The target is a cupin domain-containing protein from Clostridia.

Target sequence: MSIHDLGSFPVDWKEARKTGEFTKVTDETSLKVVSGDKTPVLLSFRASSDCVHMGDMVIPAGGVGPRQTEYDTHKGDAVFYVSKGTVTFLLPKTHDVYEVHEKEYVFIPENTQYKCINYASAVAKVIFIIAPEL

Starting antibody Fv, with its heavy chain (HC) and light chain (LC) each numbered sequentially: VH: EVQLVQSGGGLVKPGGSLRLSCAASGIIFSIAVMSWVRQAPGKGLEWVSVIYYGDGTYYADSVKGRFTISRDNSKNTLYLQMNSLRAEDTAVYYCARLFINYDYYVWFDYWGQGTLVTVSS VL: DIQMTQSPSSLSASVGDRVTITCRASQSIDKNLNWYQQKPGKAPKLLIYAASSLESGVPSRFSGSGSETEFTLTISSLHPDDFATYYCQQSYGFLDWTFGQGTKVEIK

Computed backbone of the complex, before any changes:
């Protein structure tokens, strides 16, 4: 799903740039995308423009995100911050495995495949920032 | 002043079809997470279906393959297409908005008035 | 599916009574539990989310507690407006939500 098809949500970034006005983002305007079958992952897009994308991901115990059947990749660089729980990042091209604990970050450069897995028994929560493109 | 106004219920024979409608006002419908919940006469509540942004849809096992949730953002209207109806589908059907807060807790915060569907030979 | 079991199925009480309704989940759901009130012929109304958080506009005589598998709704002093059926609902995850069978609170 392409985020640039979102129109004025989660934020009307074209109008905000034009007016220079402050925009507060709330749960009311965030976009909620659920991916997966029995243990779906929730993706919430909080702010998105043509040059920065921010949101969060809730990964239930045993969940695989962002998509369960494929490795994900982005045209931009990605930073993931684990705000709750522990998430394992798999980078198939290099065969690297990173266990990212609560309050830790991982940087994934543009065009790099990854998959994240919650092997723990509790829910994990991850904030993502991707720039300039998803 | 959120309003969810339902229509489209009625009496139908087993194997028949109905489409329920739920017209929304007072919410940003195009990005809302919308759901159907039903209540058989004298019974409790049962979740039926949910539609997320980008038209990700999920169904209770009891209706999977027979019911289809959809929406028309130009009309601010949620639909439930019910096919191959069975006697056990007899219930009051509610549309509802699902809210997910910043801590990822989930609840149904706005409900329609309910529409009775009766499946009887 | 996560099964939700409410106790009691019904109760009779007088105005002013303290009423307690319990709800048990078949597995741990952390604090992902909601309470709804439903009057005859009406849609459910949210009272409490996240086990203990009171929804805006709900009277403070309603309170919720619990976590994991055991949860309680308390009405500290029953009002005439509180005679209704109450449902717990697990909100764990993003599909397959289930409700308790309901507790009918009747005037004695």
């Amino acid at each position: 799903m392409s985020i640039h098809d979102l129109g004025s949500f989660p934020v009307d970034w074209k109008e905000a740039r034009k007016t220079g006005e402050f925009t507060k983002v709330t749960d009311e305007t965030s976009l909620k995308v659920v991916s997966g079958d029995k243990t779906p992952v929730l993706l919430s897009f909080r702010a998105s423009s043509d040059c920065v994308h921010m949101g969060d991901m809730v990964i239930p115990a045993g969940g695989v995100g962002p998509r369960q059947t494929e490795y994900d990749t982005h045209k931009g660089d990605a930073v993931f911050y684990v705000s709750k729980g522990t998430v394992t990042f798999l980078l198939p091209k290099t065969h690297d495995v990173y266990e990212v604990h609560e309050k830790e970050y991982v940087f994934i450069p543009e065009n790099t495949q990854y998959k994240c897995i919650n092997y723990a028994s509790a829910v994990a929560k991850v904030i993502f920032i991707i720039a300039p493109e998803l | 002043e959120v309003q969810l106004v339902q229509s489209g219920g009625g009496l139908v024979k087993p194997g028949g079809s109905l489409r329920l409608s739920c017209a929304a006002s007072g919410i940003i419908f195009s990005i809302a997470v919308m759901s159907w919940v039903r209540q058989a006469p004298g019974k409790g509540l049962e979740w039926v279906s949910v539609i997320y942004y980008g038209d990700g849809t999920y169904y209770a096992d009891s209706v999977k393959g027979r019911f289809t949730i959809s929406r028309d953002n130009s009309k601010n209207t949620l639909y439930l297409q019910m096919n191959s109806l069975r006697a056990e589908d007899t219930a009051v059907y509610y549309c509802a908005r699902l809210f997910i807060n910043y801590d990822y807790y989930v609840w149904f915060d706005y409900w329609g008035q309910g529409t009775l569907v009766t499946v009887s030979s | 599916d996560i099964q939700m079991t409410q106790s009691p199925s019904s109760l009779s009480a007088s105005v002013g009574d303290r009423v307690t309704i319990t709800c048990r989940a078949s597995q741990s759901i952390d604090k992902n539990l909601n309470w709804y009130q439903q009057k005859p012929g009406k849609a459910p109304k949210l009272l409490i989310y996240a086990a203990s958080s009171l929804e805006s506009g709900v009277p403070s005589r309603f309170s919720g507690s619990g976590s994991e598998t055991e949860f309680t709704l308390t009405i500290s002093s029953l009002h005439p407006d509180d005679f209704a059926t109450y449902y717990c609902q697990q909100s764990y995850g993003f599909l397959d939500w289930t409700f308790g069978q309901g507790t009918k609170v009747e005037i004695k």

Every structure and binding effect described here is a computational prediction, not a measurement.

## Variant 1: HC Ile31

The replacement is HC isoleucine 31 to methionine, in CDR-H1. The isoleucine rests against target Phe9, Thr29 and Leu31. This change decreases the binder's predicted affinity, so the starting design stays. Methionine keeps the Thr29 and Leu31 contacts but loses Phe9. Although also hydrophobic, its long, flexible chain probably fits this patch less snugly.

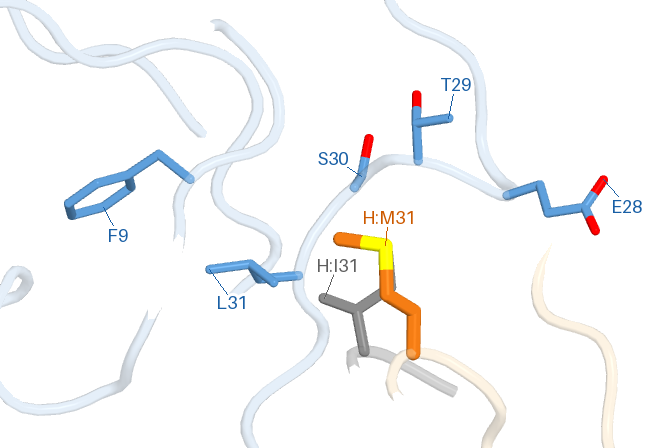
HC isoleucine 31 to methionine, with the old side chain gray, the new one orange, and target residues including Phe9, Thr29 and Leu31 blue. Only one of the repeated predictions is pictured each time, with dashes for its possible hydrogen bonds; only those that persist from model to model count as bonds in the text.

## Variant 2: HC Asp103

In CDR-H3, HC Asp103 hydrogen-bonds through its backbone to target Lys125. When HC aspartate 103 to tyrosine is introduced, predicted binding is greatly weakened. No reliable bound arrangement emerges. Tyrosine has the same backbone groups, so the trouble may lie in its bulk or the lost charge.

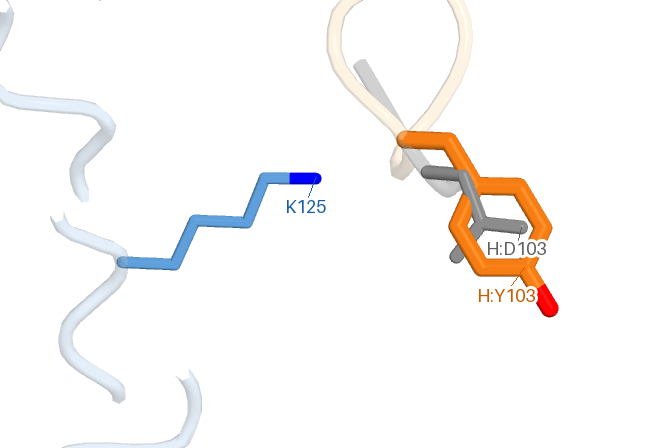
HC aspartate 103 to tyrosine, with target Lys125.

## Variant 3: HC Tyr104

HC tyrosine 104 to aspartate removes a CDR-H3 ring that lies against target Leu42, Asp56, Val58 and Lys125 and hydrogen-bonds to Asp56. The variant is predicted to be a better binder than the starting design and becomes the best design so far.

The aspartate still touches target Val58 and forms a salt bridge with Lys125, while HC Tyr102 gains a backbone hydrogen bond to that same lysine. These gains apparently outweigh both the lost packing and the repulsion expected from nearby target Asp56.

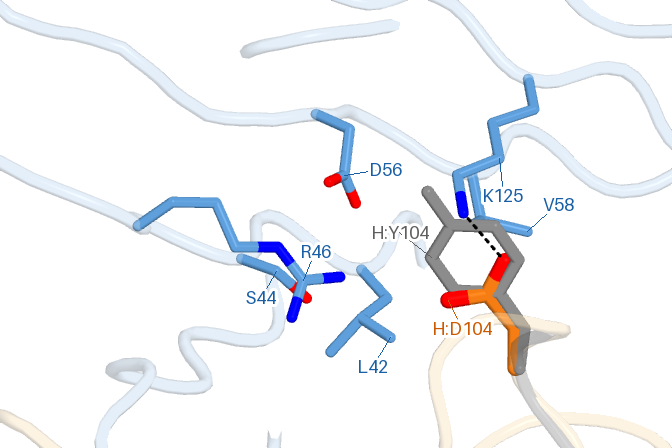
HC tyrosine 104 to aspartate, among target Leu42, Asp56, Val58 and Lys125.

## Variant 4: LC Phe94

With HC Asp104 carried forward, the next replacement is LC phenylalanine 94 to lysine, in CDR-L3. The ring covers target Val34, Leu42 and Val58. The variant's computed affinity is far lower than that of the best design so far, and its position on the target is uncertain. These three target side chains are all hydrophobic, so lysine would probably have to shed water with nothing to compensate its charge.

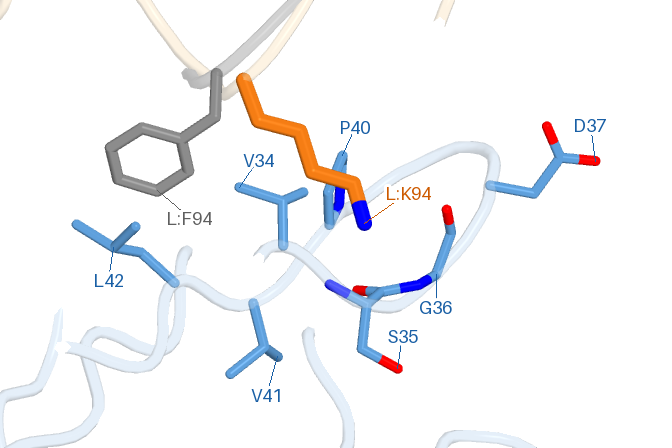
LC phenylalanine 94 to lysine, overlaid on the earlier design's pose, near target Val34, Pro40 and Leu42.

## Variant 5: HC Tyr53

HC tyrosine 53 to threonine alters CDR-H2. The tyrosine contacts target Met1, Leu31 and Val33, and its backbone hydrogen-bonds to that of Lys32. The variant is predicted to associate far less readily than the best design so far.

Threonine retains the Leu31 contact and the backbone bond, and adds a hydrogen bond to the Lys32 backbone. HC Gly54 also gains a backbone bond with target Leu6. The new bonds apparently cannot replace the ring's packing against target Met1 and Val33.

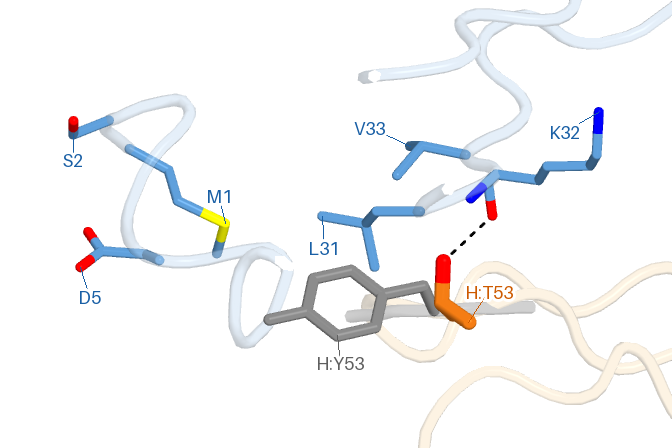
HC tyrosine 53 to threonine, beside target Met1, Leu31, Lys32 and Val33.

## Variant 6: HC Tyr52

HC Tyr52, also in CDR-H2, leans on Lys32 and Val34 in a target strand. For HC tyrosine 52 to aspartate, the predicted binding verdict is strongly unfavorable. No convincing complex is obtained. An acid near a lysine might look attractive, but aspartate probably cannot provide the ring's broad packing surface.

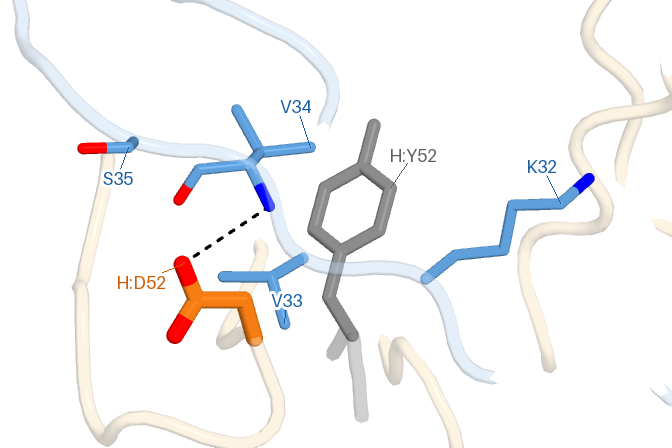
HC tyrosine 52 to aspartate, with target Lys32 through Ser35.

## Variant 7: HC Gly54

HC glycine 54 to aspartate adds a side chain at a CDR-H2 position that only grazes target Met1. The change sharply decreases the binder's predicted affinity. Aspartate reaches target Val33 and HC Asp103 makes a backbone bond to target Lys125, but HC Tyr53 loses target Met1. Glycine may provide the room or backbone flexibility that seats the neighboring ring.

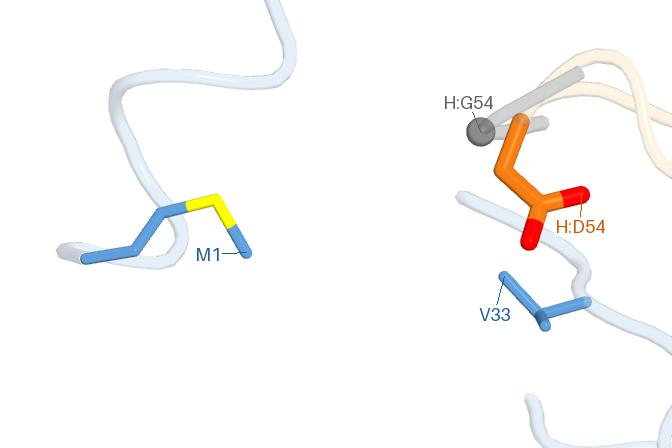
HC glycine 54 to aspartate, near target Met1 and Val33.

## Variant 8: HC Tyr52

HC tyrosine 52 to histidine puts a different ring where tyrosine meets target Lys32 and Val34. When it is introduced into the best design so far, modelled binding is severely weakened. The binder cannot be placed with confidence. Aromatic character alone seems insufficient, perhaps because histidine is smaller and more polar.

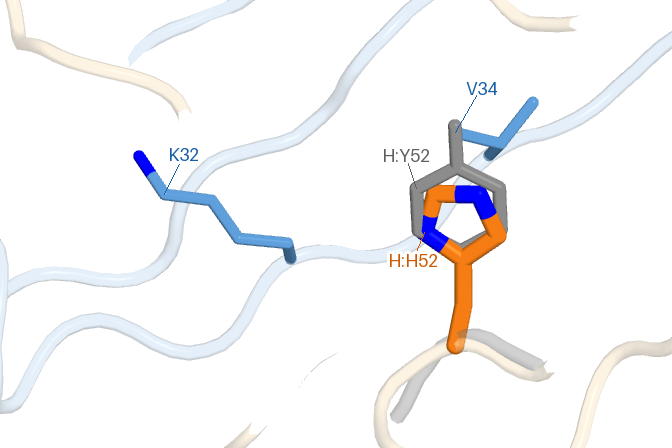
HC tyrosine 52 to histidine, overlaid on the earlier design's pose, with target Lys32 and Val34.

## Variant 9: HC Val33

HC valine 33 to asparagine puts a polar amide in CDR-H1, where valine sits against target Lys32. The prediction is a much poorer binder than the best design so far.

Asparagine makes no lasting target contact. HC Tyr53 loses its backbone bond to target Lys32, and HC Tyr102 lets go of target Val25 and Thr26. Gains elsewhere, including HC Asp104 against target Leu42 and LC Phe94 against target Val41, do not compensate. The valine may help align several loops on the target.

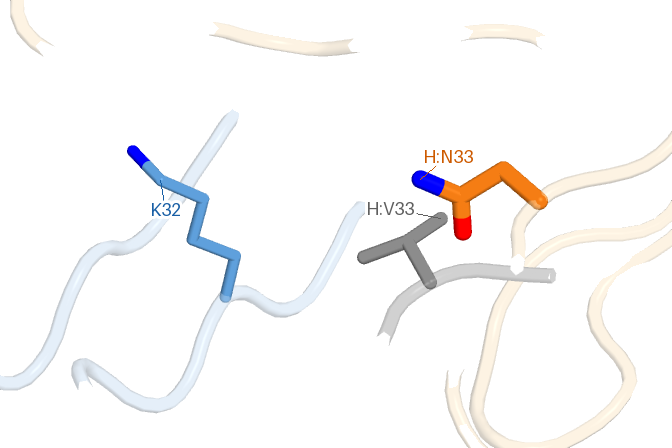
HC valine 33 to asparagine, with target Lys32.

## Variant 10: HC Ile31

In the best design so far, HC Ile31 touches target Thr29 and Leu31. With HC isoleucine 31 to aspartate, the expected affinity is lower.

Aspartate finds no stable partner, and the binder shifts. HC Val33 leaves target Lys32, and HC Tyr53 trades target Met1 and Leu31 for packing against Lys32. New bonds include one from LC Tyr92 to the backbone of target Ala61. A short, charged side chain probably suits the surface around target Leu31 poorly.

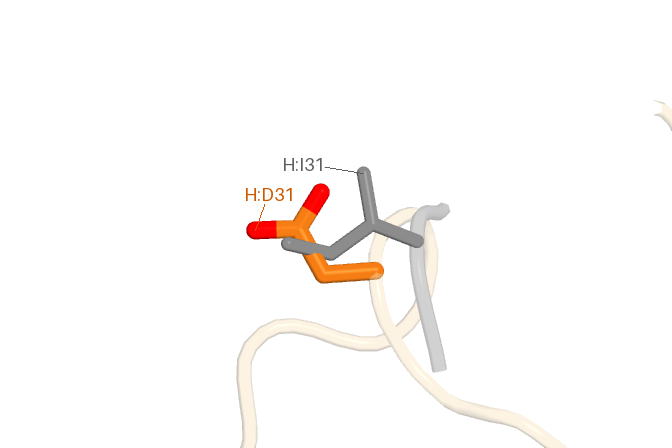
HC isoleucine 31 to aspartate, with the old binder overlaid on the new pose and no target residue close enough to draw.

## Variant 11: HC Tyr52

HC tyrosine 52 to glutamate exchanges the ring on target Lys32 and Val34 for an acid longer than aspartate. This variant is computed to associate much less readily than the best design so far. It has no dependable bound structure. Extra reach apparently does not make a carboxylate a substitute for the ring.

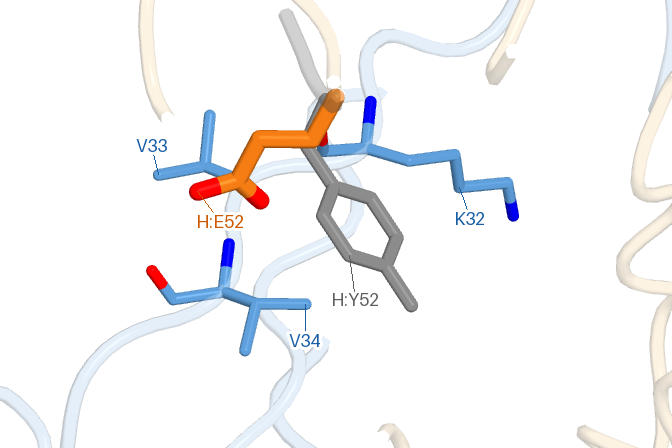
HC tyrosine 52 to glutamate, overlaid on the earlier design's pose, beside target Lys32, Val33 and Val34.

## Variant 12: HC Ile31

HC isoleucine 31 to histidine again changes the residue touching target Thr29 and Leu31. The predicted binding verdict is about neutral, and isoleucine is retained.

Histidine contacts Leu31 and hydrogen-bonds to the Thr29 backbone, while HC Tyr53 picks up target Leu6. Compared with methionine and aspartate, it suggests that a polar residue can serve here if it both packs and finds a hydrogen-bond partner.

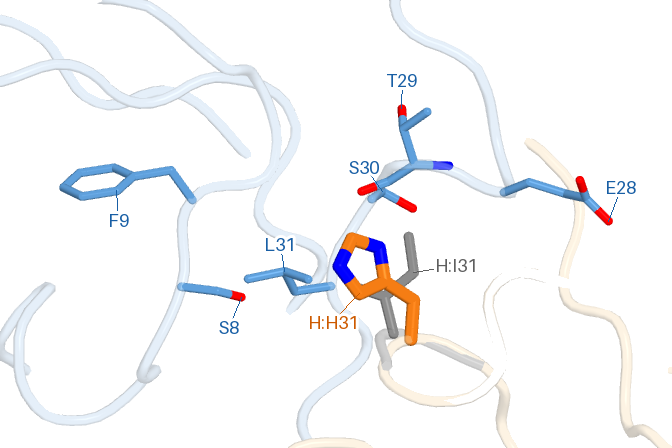
HC isoleucine 31 to histidine, near target Phe9, Thr29 and Leu31.

## Variant 13: HC Phe99

HC phenylalanine 99 to threonine removes a CDR-H3 ring lying against the helical target residues Asp27 and Glu28. The change does not appreciably alter predicted affinity and is not carried forward.

Threonine has no persistent target contact, and the backbone bond to target Lys125 passes from HC Tyr102 to HC Asp103. A nonpolar ring probably gains little from lying on acidic residues.

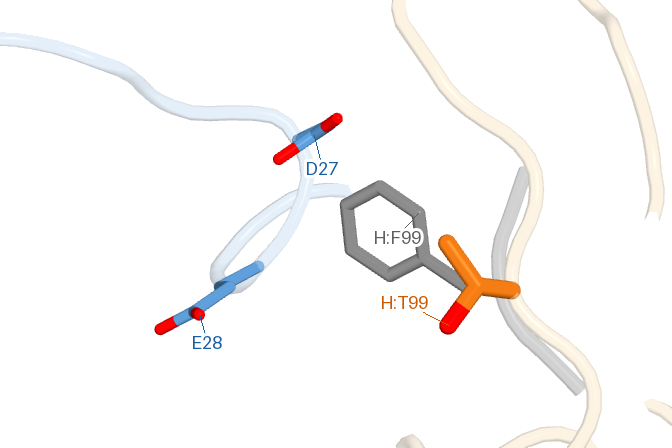
HC phenylalanine 99 to threonine, with target Asp27 and Glu28.

## Variant 14: HC Tyr52

HC tyrosine 52 to threonine offers a small, uncharged side chain in place of the ring against target Lys32 and Val34. When it is introduced, predicted binding is greatly weakened, and no trustworthy placement results. Charge alone therefore seems not to explain the outcomes here: aspartate, histidine, glutamate and threonine all lack tyrosine's large ring.

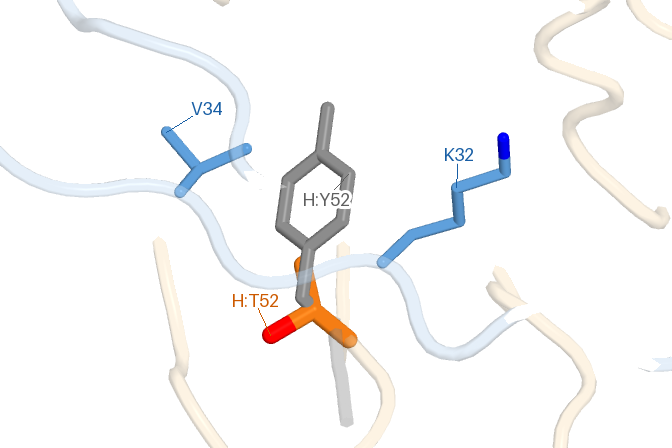
HC tyrosine 52 to threonine, overlaid on the earlier design's pose, near target Lys32 and Val34.

## Variant 15: HC Asn101

HC asparagine 101 to tyrosine enlarges a CDR-H3 residue that merely brushes target Asp27. The variant is expected to be a far poorer binder than the best design so far. Its bound geometry is uncertain, and the faint original contact does not explain the loss. Asparagine may support the loop's shape, or tyrosine may not fit.

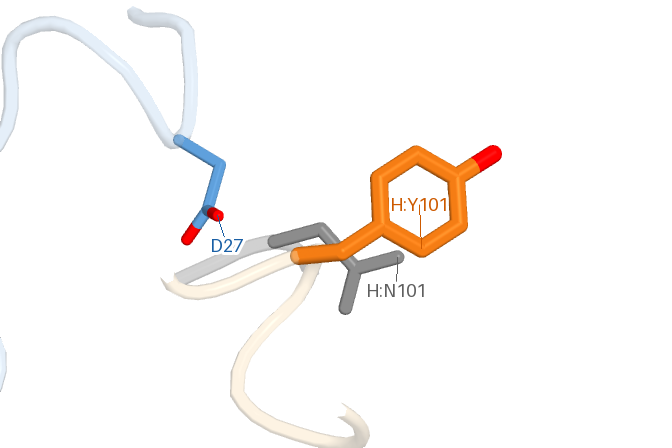
HC asparagine 101 to tyrosine, with target Asp27.

## Variant 16: HC Ser30

HC serine 30 to glycine removes a CDR-H1 side chain with no consistent target contact. The variant's predicted affinity is higher than that of the best design so far, and the replacement is kept.

Glycine makes no regular contact either, but HC Ile28 now meets target Phe9, and HC Tyr53 reaches target Leu6. The effect is probably indirect, with a more permissive backbone letting nearby side chains settle.

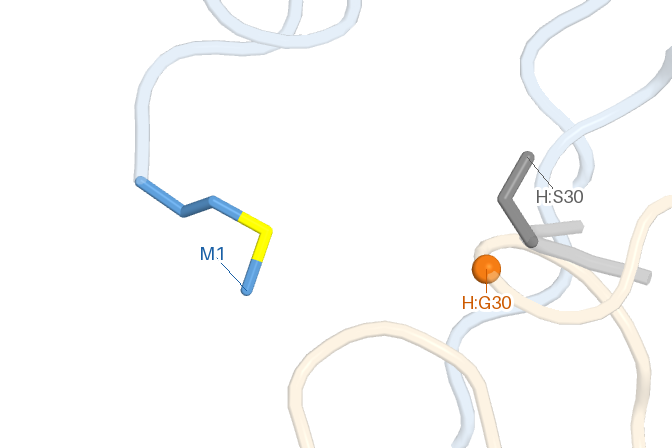
HC serine 30 to glycine, with target Met1.

## What the predictions favor

The best design overall is variant 16, which combines HC tyrosine 104 to aspartate with HC serine 30 to glycine. It is predicted to bind far better than the starting design, and its interface is modelled with confidence.

Final sequence: VH: EVQLVQSGGGLVKPGGSLRLSCAASGIIFGIAVMSWVRQAPGKGLEWVSVIYYGDGTYYADSVKGRFTISRDNSKNTLYLQMNSLRAEDTAVYYCARLFINYDDYVWFDYWGQGTLVTVSS VL: DIQMTQSPSSLSASVGDRVTITCRASQSIDKNLNWYQQKPGKAPKLLIYAASSLESGVPSRFSGSGSETEFTLTISSLHPDDFATYYCQQSYGFLDWTFGQGTKVEIK

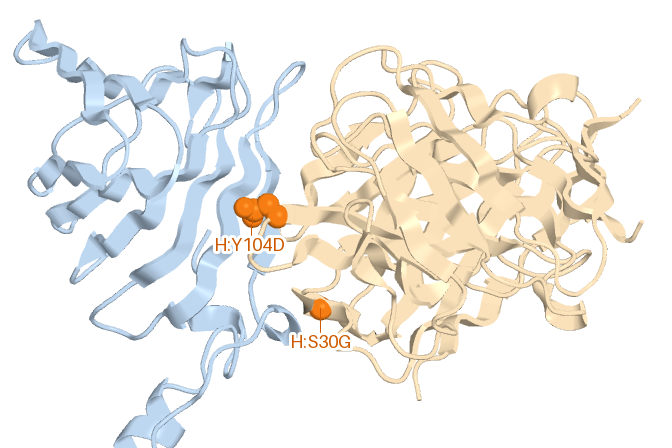
The whole final complex, with the target pale blue, the binder pale orange, and the replacements at HC positions 30 and 104 as orange spheres.

The predictions favor aromatic and hydrophobic cover over the target strand from Leu31 to Val34. That means tyrosines at HC 52 and 53, a small nonpolar valine at HC 33, and phenylalanine at LC 94, which also spans target Leu42 and Val58. HC 31 accepts isoleucine or histidine more readily than methionine or aspartate.

Around this core, they favor aspartate at HC 104 to pair with target Lys125, and glycine at HC 30 and 54. HC Arg97 forms a salt bridge with target Glu28, and HC Ile28, Tyr58, Ile100 and Tyr102 and LC Leu95 add contacts, although no variant tests these positions. The ring at HC 99 appears dispensable.

The predictions argue against shrinking or charging the core rings, putting a polar amide at HC 33, or introducing bulky tyrosines at HC 101 and 103. Among these variants, an added charge helps only where it finds an opposite charge and the packing along the target strand stays intact.